# Designing a nanobody against a SipW-cognate class signal peptide

A tryptophan on a helix is the most distinctive residue of this site, which also takes in an arginine and several aliphatic side chains on nearby loops. The target is a SipW-cognate class signal peptide protein from Mycobacteriales.

Target sequence: MRQVYALAASGLVLGIGATTVAASWVDSTMGDASFRTGTFGIESNVGGGWSSHASSAPGIFTYTPSALLIRPGAFSYGPISLRTVPVSPAASVTLQAATVAGDSTLASALRYRVVKSTTCDASAFSTGTPQFVVGSATVFLSLSTGSAVGAIALPAGGASPGAAVALCFEISLPGTSANWSNSALIGKTATPTWQFSATP

Starting nanobody (VHH): QVQLQESGGGLVQAGGSLRLSCAASGSSYPIDGMGWYRQAPGKEREFVAAIDSDGETLYADSVKGRFTISRDNAKNTVYLQMNSLKPEDTAVYYCAVWLLNSLMSIYWGQGTQVTVSS

Backbone model:
Amino acid sequence: MRQVYALAASGLVLGIGATTVAASWVDSTMGDASFRTGTFGIESNVGGGWSSHASSAPGIFTYTPSALLIRPGAFSYGPISLRTVPVSPAASVTLQAATVAGDSTLASALRYRVVKSTTCDASAFSTGTPQFVVGSATVFLSLSTGSAVGAIALPAGGASPGAAVALCFEISLPGTSANWSNSALIGKTATPTWQFSATP
Amino acid sequence: QVQLQESGGGLVQAGGSLRLSCAASGSSYPIDGMGWYRQAPGKEREFVAAIDSDGETLYADSVKGRFTISRDNAKNTVYLQMNSLKPEDTAVYYCAVWLLNSLMSIYWGQGTQVTVSS
């Protein structure tokens, strides 16, 4: 906490400690609240409710889409929203490359794009002026490529969590003759997991 | 369990035509993509043509302009019209269908022989 934990000690003549606060900080494995580097934290929501991550900087957390359609020419869509927790400073979030479980040949053939959008289907990538985090209207990137540093800005939290930023991931196996013909892709599965890195 | 019933193969002279059919039944999931592959003796299976549920098609370069893929979504049936057949089109032709499920399962027909004599 300071590193550790809330290492306390006597410091209280004062100090740290606090209380225990106990009731508070929580938190976690890699890290929380303590004292008070503000209460930096990020929550994510993939549709089932908000989950808290990281209470220290940089905040690191992951995203694994729940279902993929893996045939040549198919697209799969994965929504995730991010926000700061109450009292958190604003955050600058970078999407890093995916780690892929499963078949490595299929993993190398997959491509993706990411936009900021509350709608998460094909229209999020074609209608209006999509706000790309990864890729563009014509460029699909390998899973080994992340976003620009700080591509996702989250407003600060106040008495309530900061305003959410909704993201839509589009994952595909391109519908090329090569992919349709490649027997090494047939019957295989791959599960990508992306990492987000958040800093105040 | 998806069952695929292929038909339409046979012996034909070079320059002739055949139409293959493949009807899918027994699926608990919607059929997404449908396609045709072929395997000549001693060779790897190769892609011939595919069609998605919206009717978008893709052809191998070796068959473009001669073969036409189509589907009837109401019957879950895919067709391959093969015109201007050449001896190098001789192969076992396999139907393939992809189910619209979380694993995108693929199912294969038993294959139908097409033989093009010169």
């Amino acid at each position: 906490m300071r590193q550790v934990y809330a290492l306390a000690a006597s410091g209280l003549v004062l100090g740290i400690g606090a209380t225990t606060v106990a009731a508070s900080w929580v938190d976690s494995t890699m890290g929380d609240a303590s004292f008070r580097t503000g209460t930096f934290g990020i929550e994510s929501n993939v549709g089932g409710g908000w989950s808290s991550h990281a209470s220290s900087a940089p905040g690191i957390f992951t995203y694994t889409p729940s279902a993929l359609l893996i045939r040549p020419g198919a697209f799969s869509y994965g929504p995730i929203s991010l926000r700061t927790v109450p009292v958190s400073p604003a955050a600058s979030v970078t999407l890093q490359a995916a780690t892929v479980a499963g078949d490595s040949t299929l993993a190398s053939a997959l491509r993706y794009r990411v936009v900021k959008s509350t709608t998460c289907d094909a229209s999020a990538f074609s209608t209006g002026t999509p706000q790309f985090v990864v890729g563009s209207a014509t460029v699909f990137l390998s899973l080994s490529t992340g976003s620009a540093v700080g591509a996702i800005a989250l407003p600060a939290g106040g008495a309530s969590p900061g305003a959410a930023v909704a993201l839509c991931f589009e994952i595909s196996l391109p519908g090329t003759s090569a992919n349709w013909s490649n027997s090494a892709l047939i019957g295989k599965t791959a599960t990508p997991t992306w990492q987000f890195s958040a800093t105040p | 369990q998806v069952q695929l019933q292929e038909s339409g193969g046979g012996l034909v002279q070079a320059g002739g035509s055949l139409r293959l059919s493949c009807a899918a039944s027994g699926s608990s999931y919607p059929i997404d993509g449908m396609g045709w592959y072929r395997q000549a003796p001693g060779k790897e299976r190769e892609f011939v043509a595919a069609i998605d549920s919206d009717g978008e098609t893709l052809y191998a370069d070796s068959v473009k302009g001669r073969f036409t893929i189509s589907r009837d979504n109401a019957k879950n049936t895919v067709y391959l019209q093969m015109n201007s057949l050449k001896p190098e089109d001789t192969a076992v032709y396999y139907c393939a269908v992809w189910l619209l499920n979380s694993l995108m399962s693929i199912y294969w027909g038993q294959g139908t022989q097409v033989t093009v004599s010169s």

All structures and binding outcomes here were computed, and none was checked by experiment. Residues are numbered sequentially along each chain, not by an antibody scheme.

In the starting model, target W180 lay against binder F47, A50, L58 and W98, and its backbone formed a hydrogen bond with binder Y37. Target R71 made a salt bridge with binder D32 and touched W98 and M104. Binder L100 and M104 met target L69, while binder I106 and W108 rested on target I186. Each mutant was made from, and compared with, the current lead, initially this starting design.

1. M104I replaced a CDR3 methionine that lay across target L69, I70 and R71. The substitution was predicted to impair binding. The mutant could not be placed reliably on the target, so any reason is an inference: isoleucine branches next to the backbone and may have fitted this loop less easily than methionine.

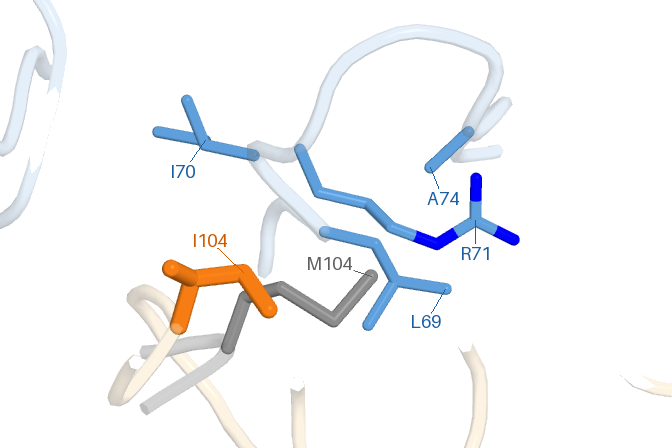
M104I is overlaid on the earlier pose, with the old side chain in gray, the new one in orange and target L69, I70, R71 and A74 in blue. Only one of the repeated predictions is pictured each time, with dashes for its possible hydrogen bonds; the text counts only contacts that most of the models share.

2. D32K reversed the charge of the CDR1 aspartate that paired with target R71. Predicted affinity decreased, and no dependable model of the complex emerged. Lysine cannot keep that salt bridge and would probably repel the arginine.

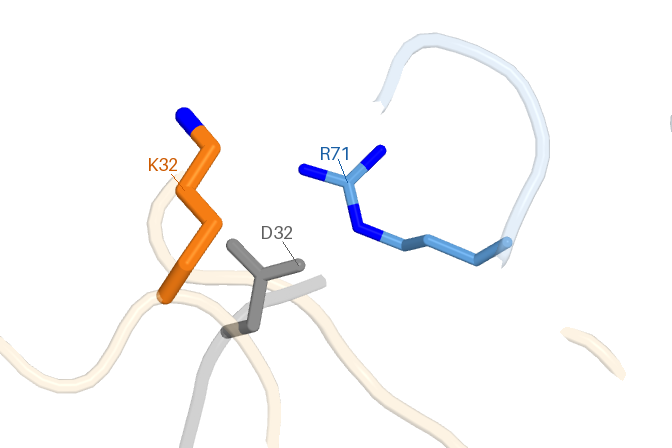
D32K is shown beside target R71.

3. D52N+W98F changed a CDR2 aspartate that grazed target R71 and the CDR3 tryptophan that touched both R71 and W180. Together they were predicted to be deleterious, and the binding geometry was uncertain. Either the loss of negative charge near the arginine or the smaller aromatic surface could have been responsible.

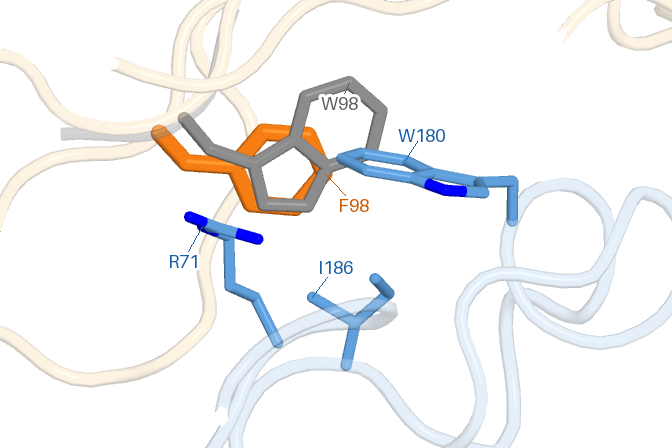
W98F is shown with target R71, W180 and I186.

4. G33L+L103F enlarged a CDR1 glycine at the edge of target R71 and a CDR3 leucine in marginal contact with target T189. This mutant had lower predicted affinity than the current lead. It found no convincing placement. Leucine may have crowded the space beside R71, although its effect could not be separated from that of the phenylalanine.

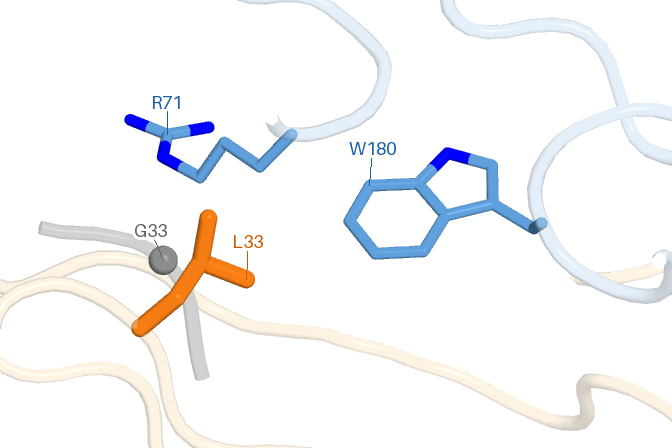
G33L appears with target R71 and W180.

5. G33D put an acid on the same glycine, which had only brushed target R71. It was predicted to destabilize the complex. With no trustworthy structure, the cause remained open, but a carboxylate here may have been too large or too poorly solvated. A nearby arginine does not guarantee a salt bridge.

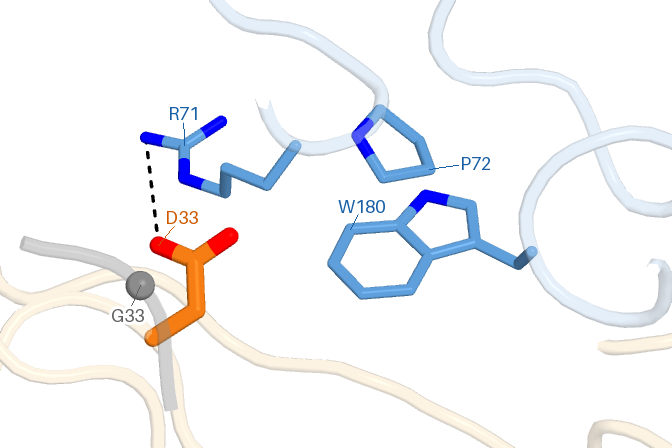
G33D is drawn near target R71, P72 and W180.

6. M104F+I106H introduced rings at two CDR3 positions, the first lying on target L69, I70 and R71, the second on target I186. The pair was predicted to impair binding, and the new contacts could not be established. Phenylalanine may have been too rigid for the loop, or histidine a poor partner for I186.

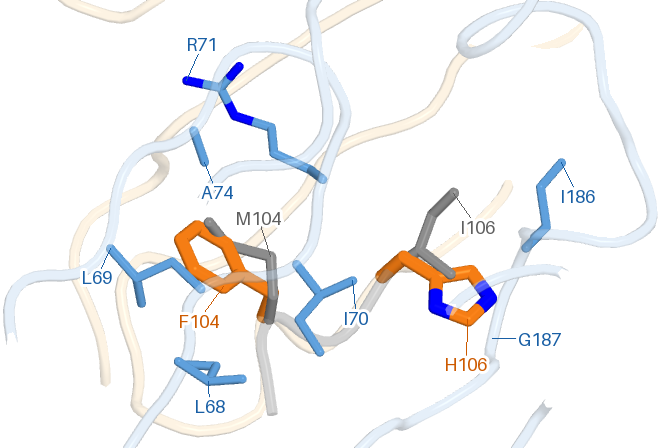
M104F+I106H is overlaid on the earlier pose, near target residues including L69, I70, R71 and I186.

7. L58F exchanged a CDR2 leucine that touched target T176 and W180 for an aromatic residue. Predicted affinity increased greatly, and this mutant became the current lead. F58 kept the contact with W180 and met target G73 and G175 in place of T176. Glycines leave their backbone exposed, so a flat ring could plausibly settle against both loops while still covering the tryptophan.

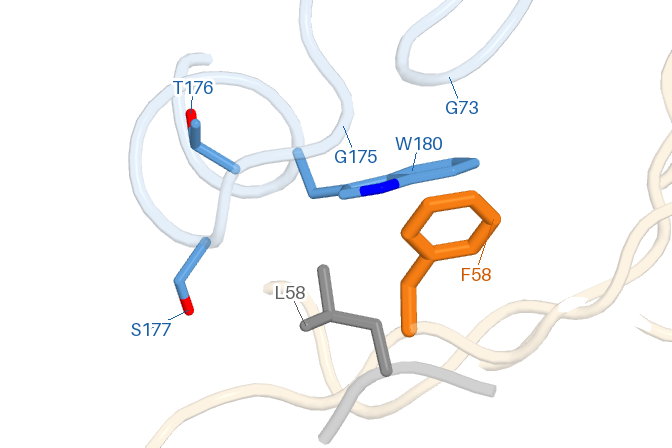
L58F is shown among target G73, G175, T176, S177 and W180.

8. D32Q+A50V neutralized the aspartate paired with target R71 and enlarged a CDR2 alanine lying against target W180. The combination was predicted to be strongly deleterious. No reliable arrangement was found. Loss of the salt bridge would agree with the D32K result, though valine may also have crowded W180.

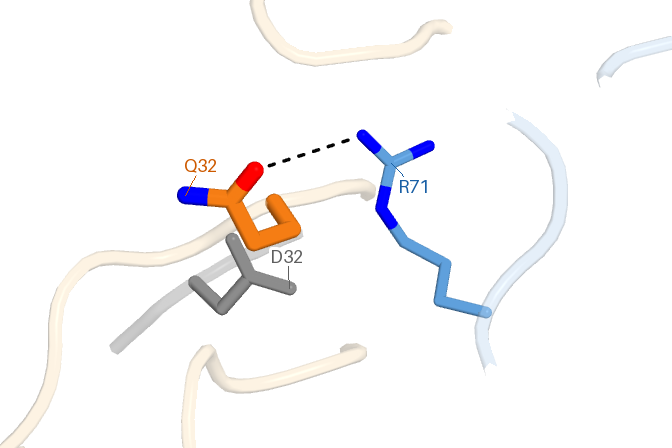
D32Q appears next to target R71.

9. G33Q+S102R placed long side chains at the glycine bordering target R71 and at a CDR3 serine that had no lasting target contact. Predicted affinity was much lower, and the complex was poorly defined. Glutamine may have been too big for position 33, as suspected for leucine and aspartate. The added positive charge could also have been unfavorable on a binder approaching R71.

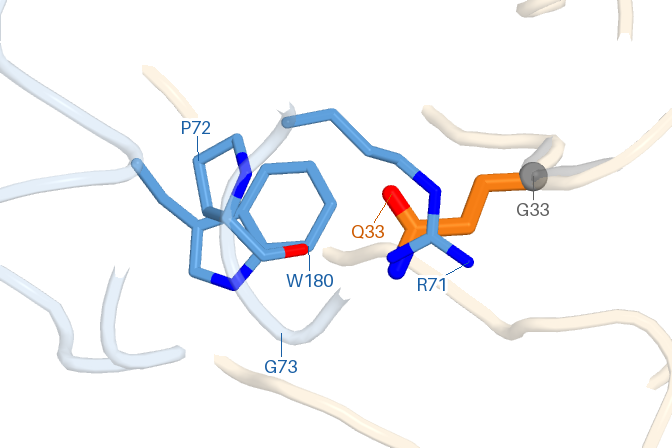
G33Q is superimposed on the earlier pose, with target R71, P72, G73 and W180.

10. F58Y added a hydroxyl to the ring resting on target G73, G175 and W180. This was predicted to destabilize the complex. Y58 still touched G175 and W180 but no longer G73, suggesting that the polar tip kept the ring from seating as phenylalanine had.

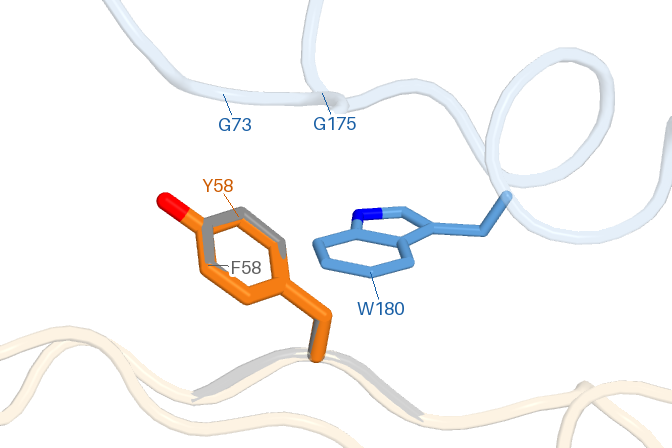
F58Y is shown with target G73, G175 and W180, the previous binder being overlaid on the new pose.

11. D32W+D52Q replaced the aspartate bridged to target R71 and the one that lay just within its reach. The substitutions were predicted to impair binding severely, and they left no credible model of the interface. Removing negative charge around the arginine was the likeliest cause, with the bulk of tryptophan a possible further cost.

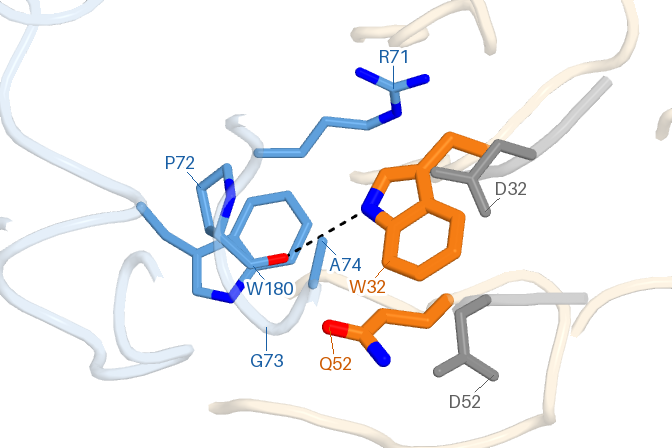
D32W+D52Q is drawn with target R71, P72, G73, A74 and W180.

12. F58L+S102D returned the ring on target G73, G175 and W180 to leucine and made the non-contacting CDR3 serine acidic. Predicted affinity decreased sharply. The mutant's position on the target was uncertain, but undoing the large gain from L58F could account for much of the loss. The aspartate's own effect was not isolated.

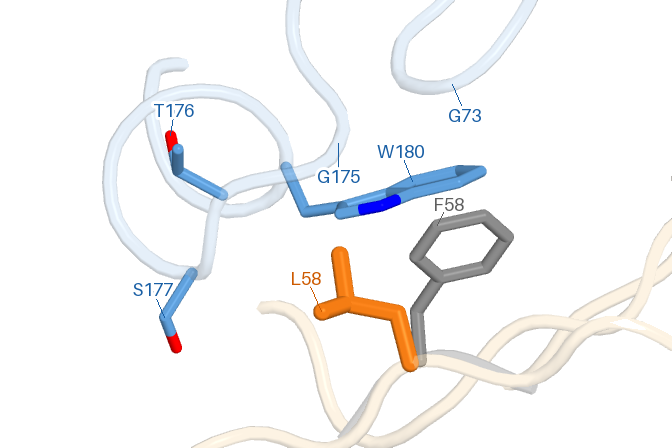
F58L is laid over the earlier pose, beside target G73, G175, T176, S177 and W180.

13. I106R put a long, charged side chain in place of the CDR3 isoleucine on target I186. It was predicted to be beneficial and joined L58F in the current lead. R106 still lay against I186, and binder L103 gained a contact with target G187. Arginine's aliphatic stem may have preserved the packing while its charged end faced solvent. It formed no salt bridge, so the contacts explained the gain only in part.

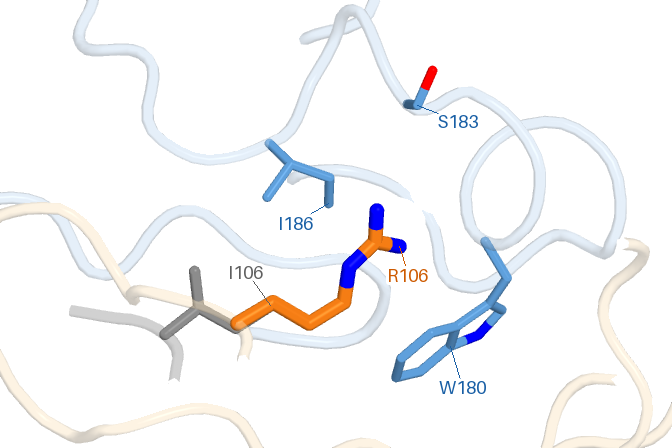
I106R is shown with target W180, S183 and I186.

14. G33A+M104L added a methyl group to the glycine beside target R71 and replaced the methionine on target L69, I70 and R71. The pair was predicted to stabilize the complex, and both substitutions were carried forward. A33 now touched target R71 and W180, while L104 kept the methionine's partners. Binder D52 gained a salt bridge with R71, although the contact between binder L103 and target G187 was lost. Alanine probably filled a gap too small for the larger residues tried there, and leucine, branching farther out than isoleucine, may have suited the loop. Neither was tested alone.

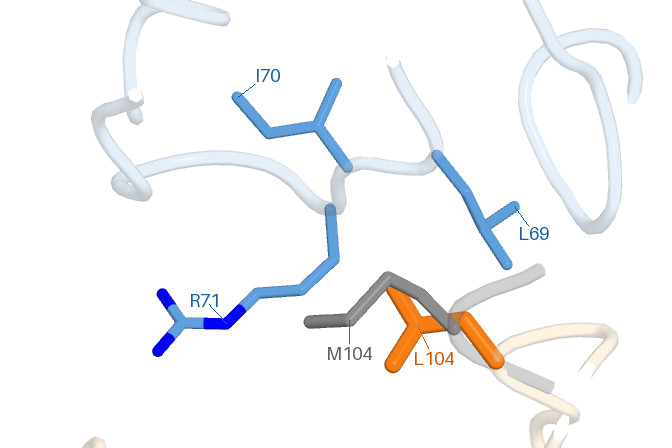
M104L appears against target L69, I70 and R71.

15. E56L swapped a CDR2 glutamate with no persistent target contact for a hydrophobic residue. The substitution was predicted to be neutral, and the current lead was retained. Leucine made no steady contact either, so this position probably lay outside the working interface.

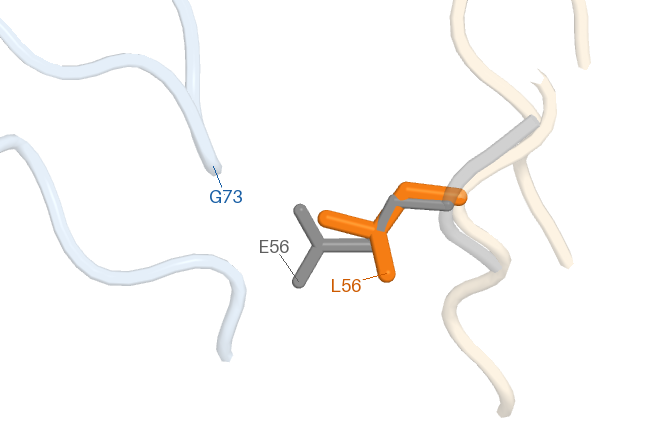
E56L is drawn with target G73.

16. W98S removed the large CDR3 ring that lay against target R71 and W180. Predicted affinity was far lower. Serine made no lasting contact and the nanobody shifted, bringing binder L103 onto target L69, I70 and R71, while binder Y37 lost its packing against W180. The new contacts evidently did not compensate. Together with the mutant containing W98F, this suggested that the full indole helped hold the binder in register.

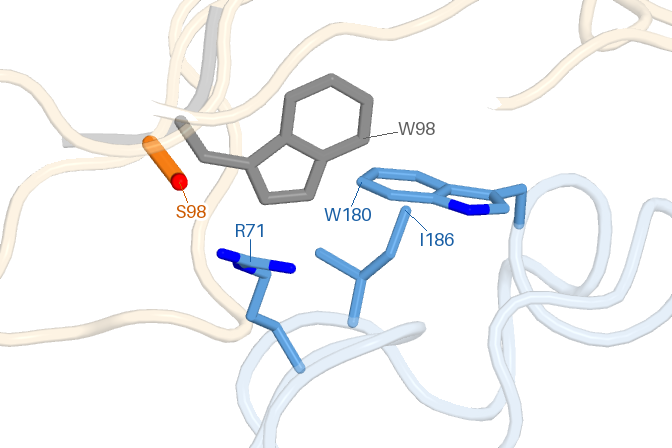
W98S is shown near target R71, W180 and I186.

17. L104M+R106L restored methionine at the position on target L69, I70 and R71 and replaced the arginine on target I186 with leucine. These changes were predicted to impair binding. L106 still touched I186, but M104 reached only L69 and R71. Binder A33 also lost its contact with target W180, and binder D52 its salt bridge with R71. The CDR3 changes thus seemed to affect how the other loops sat, though neither could be singled out.

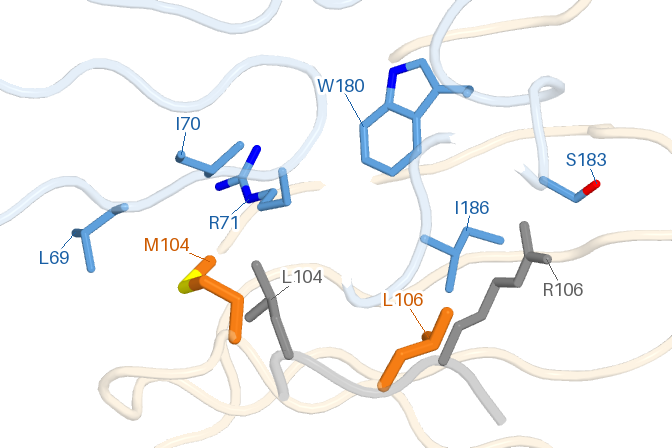
L104M+R106L is shown with target L69, I70, R71, W180, S183 and I186.

The best design overall was mutant 14, which carried G33A+L58F+M104L+I106R. Its predicted affinity was far higher than that of the starting nanobody, and its interface was modelled with confidence.

Final sequence: QVQLQESGGGLVQAGGSLRLSCAASGSSYPIDAMGWYRQAPGKEREFVAAIDSDGETFYADSVKGRFTISRDNAKNTVYLQMNSLKPEDTAVYYCAVWLLNSLLSRYWGQGTQVTVSS

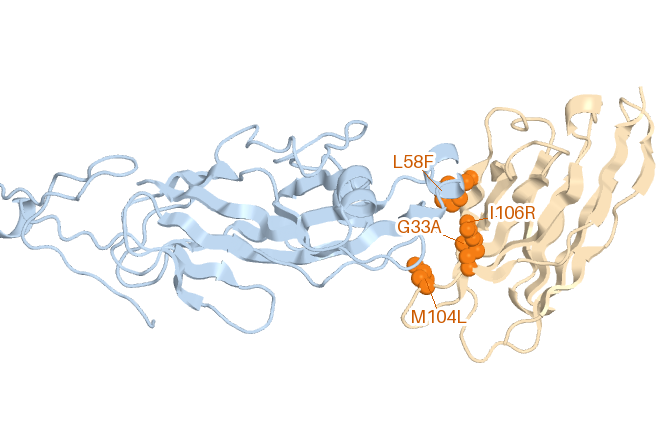
The whole final complex is shown with the target in pale blue, the binder in pale orange and the side chains that differ from the start as orange spheres.

The predictions favored a binder built around target W180 and R71. Around W180, they favored aromatic surface: tryptophan at binder position 98, which also reached R71, and phenylalanine at 58, which also covered target G73 and G175. Binder Y37, F47 and A50 completed this enclosure, though none was varied alone. Around R71, they favored aspartates at 32 and 52, with a small alanine at 33. In CDR3, the preferred combination was leucine at 104, against target L69 to R71, and arginine at 106, against target I186.

The predictions argued against removing or reversing the negative charge near R71, going larger than alanine at 33, shrinking the ring at 98, placing leucine or tyrosine at 58, or placing isoleucine at 104.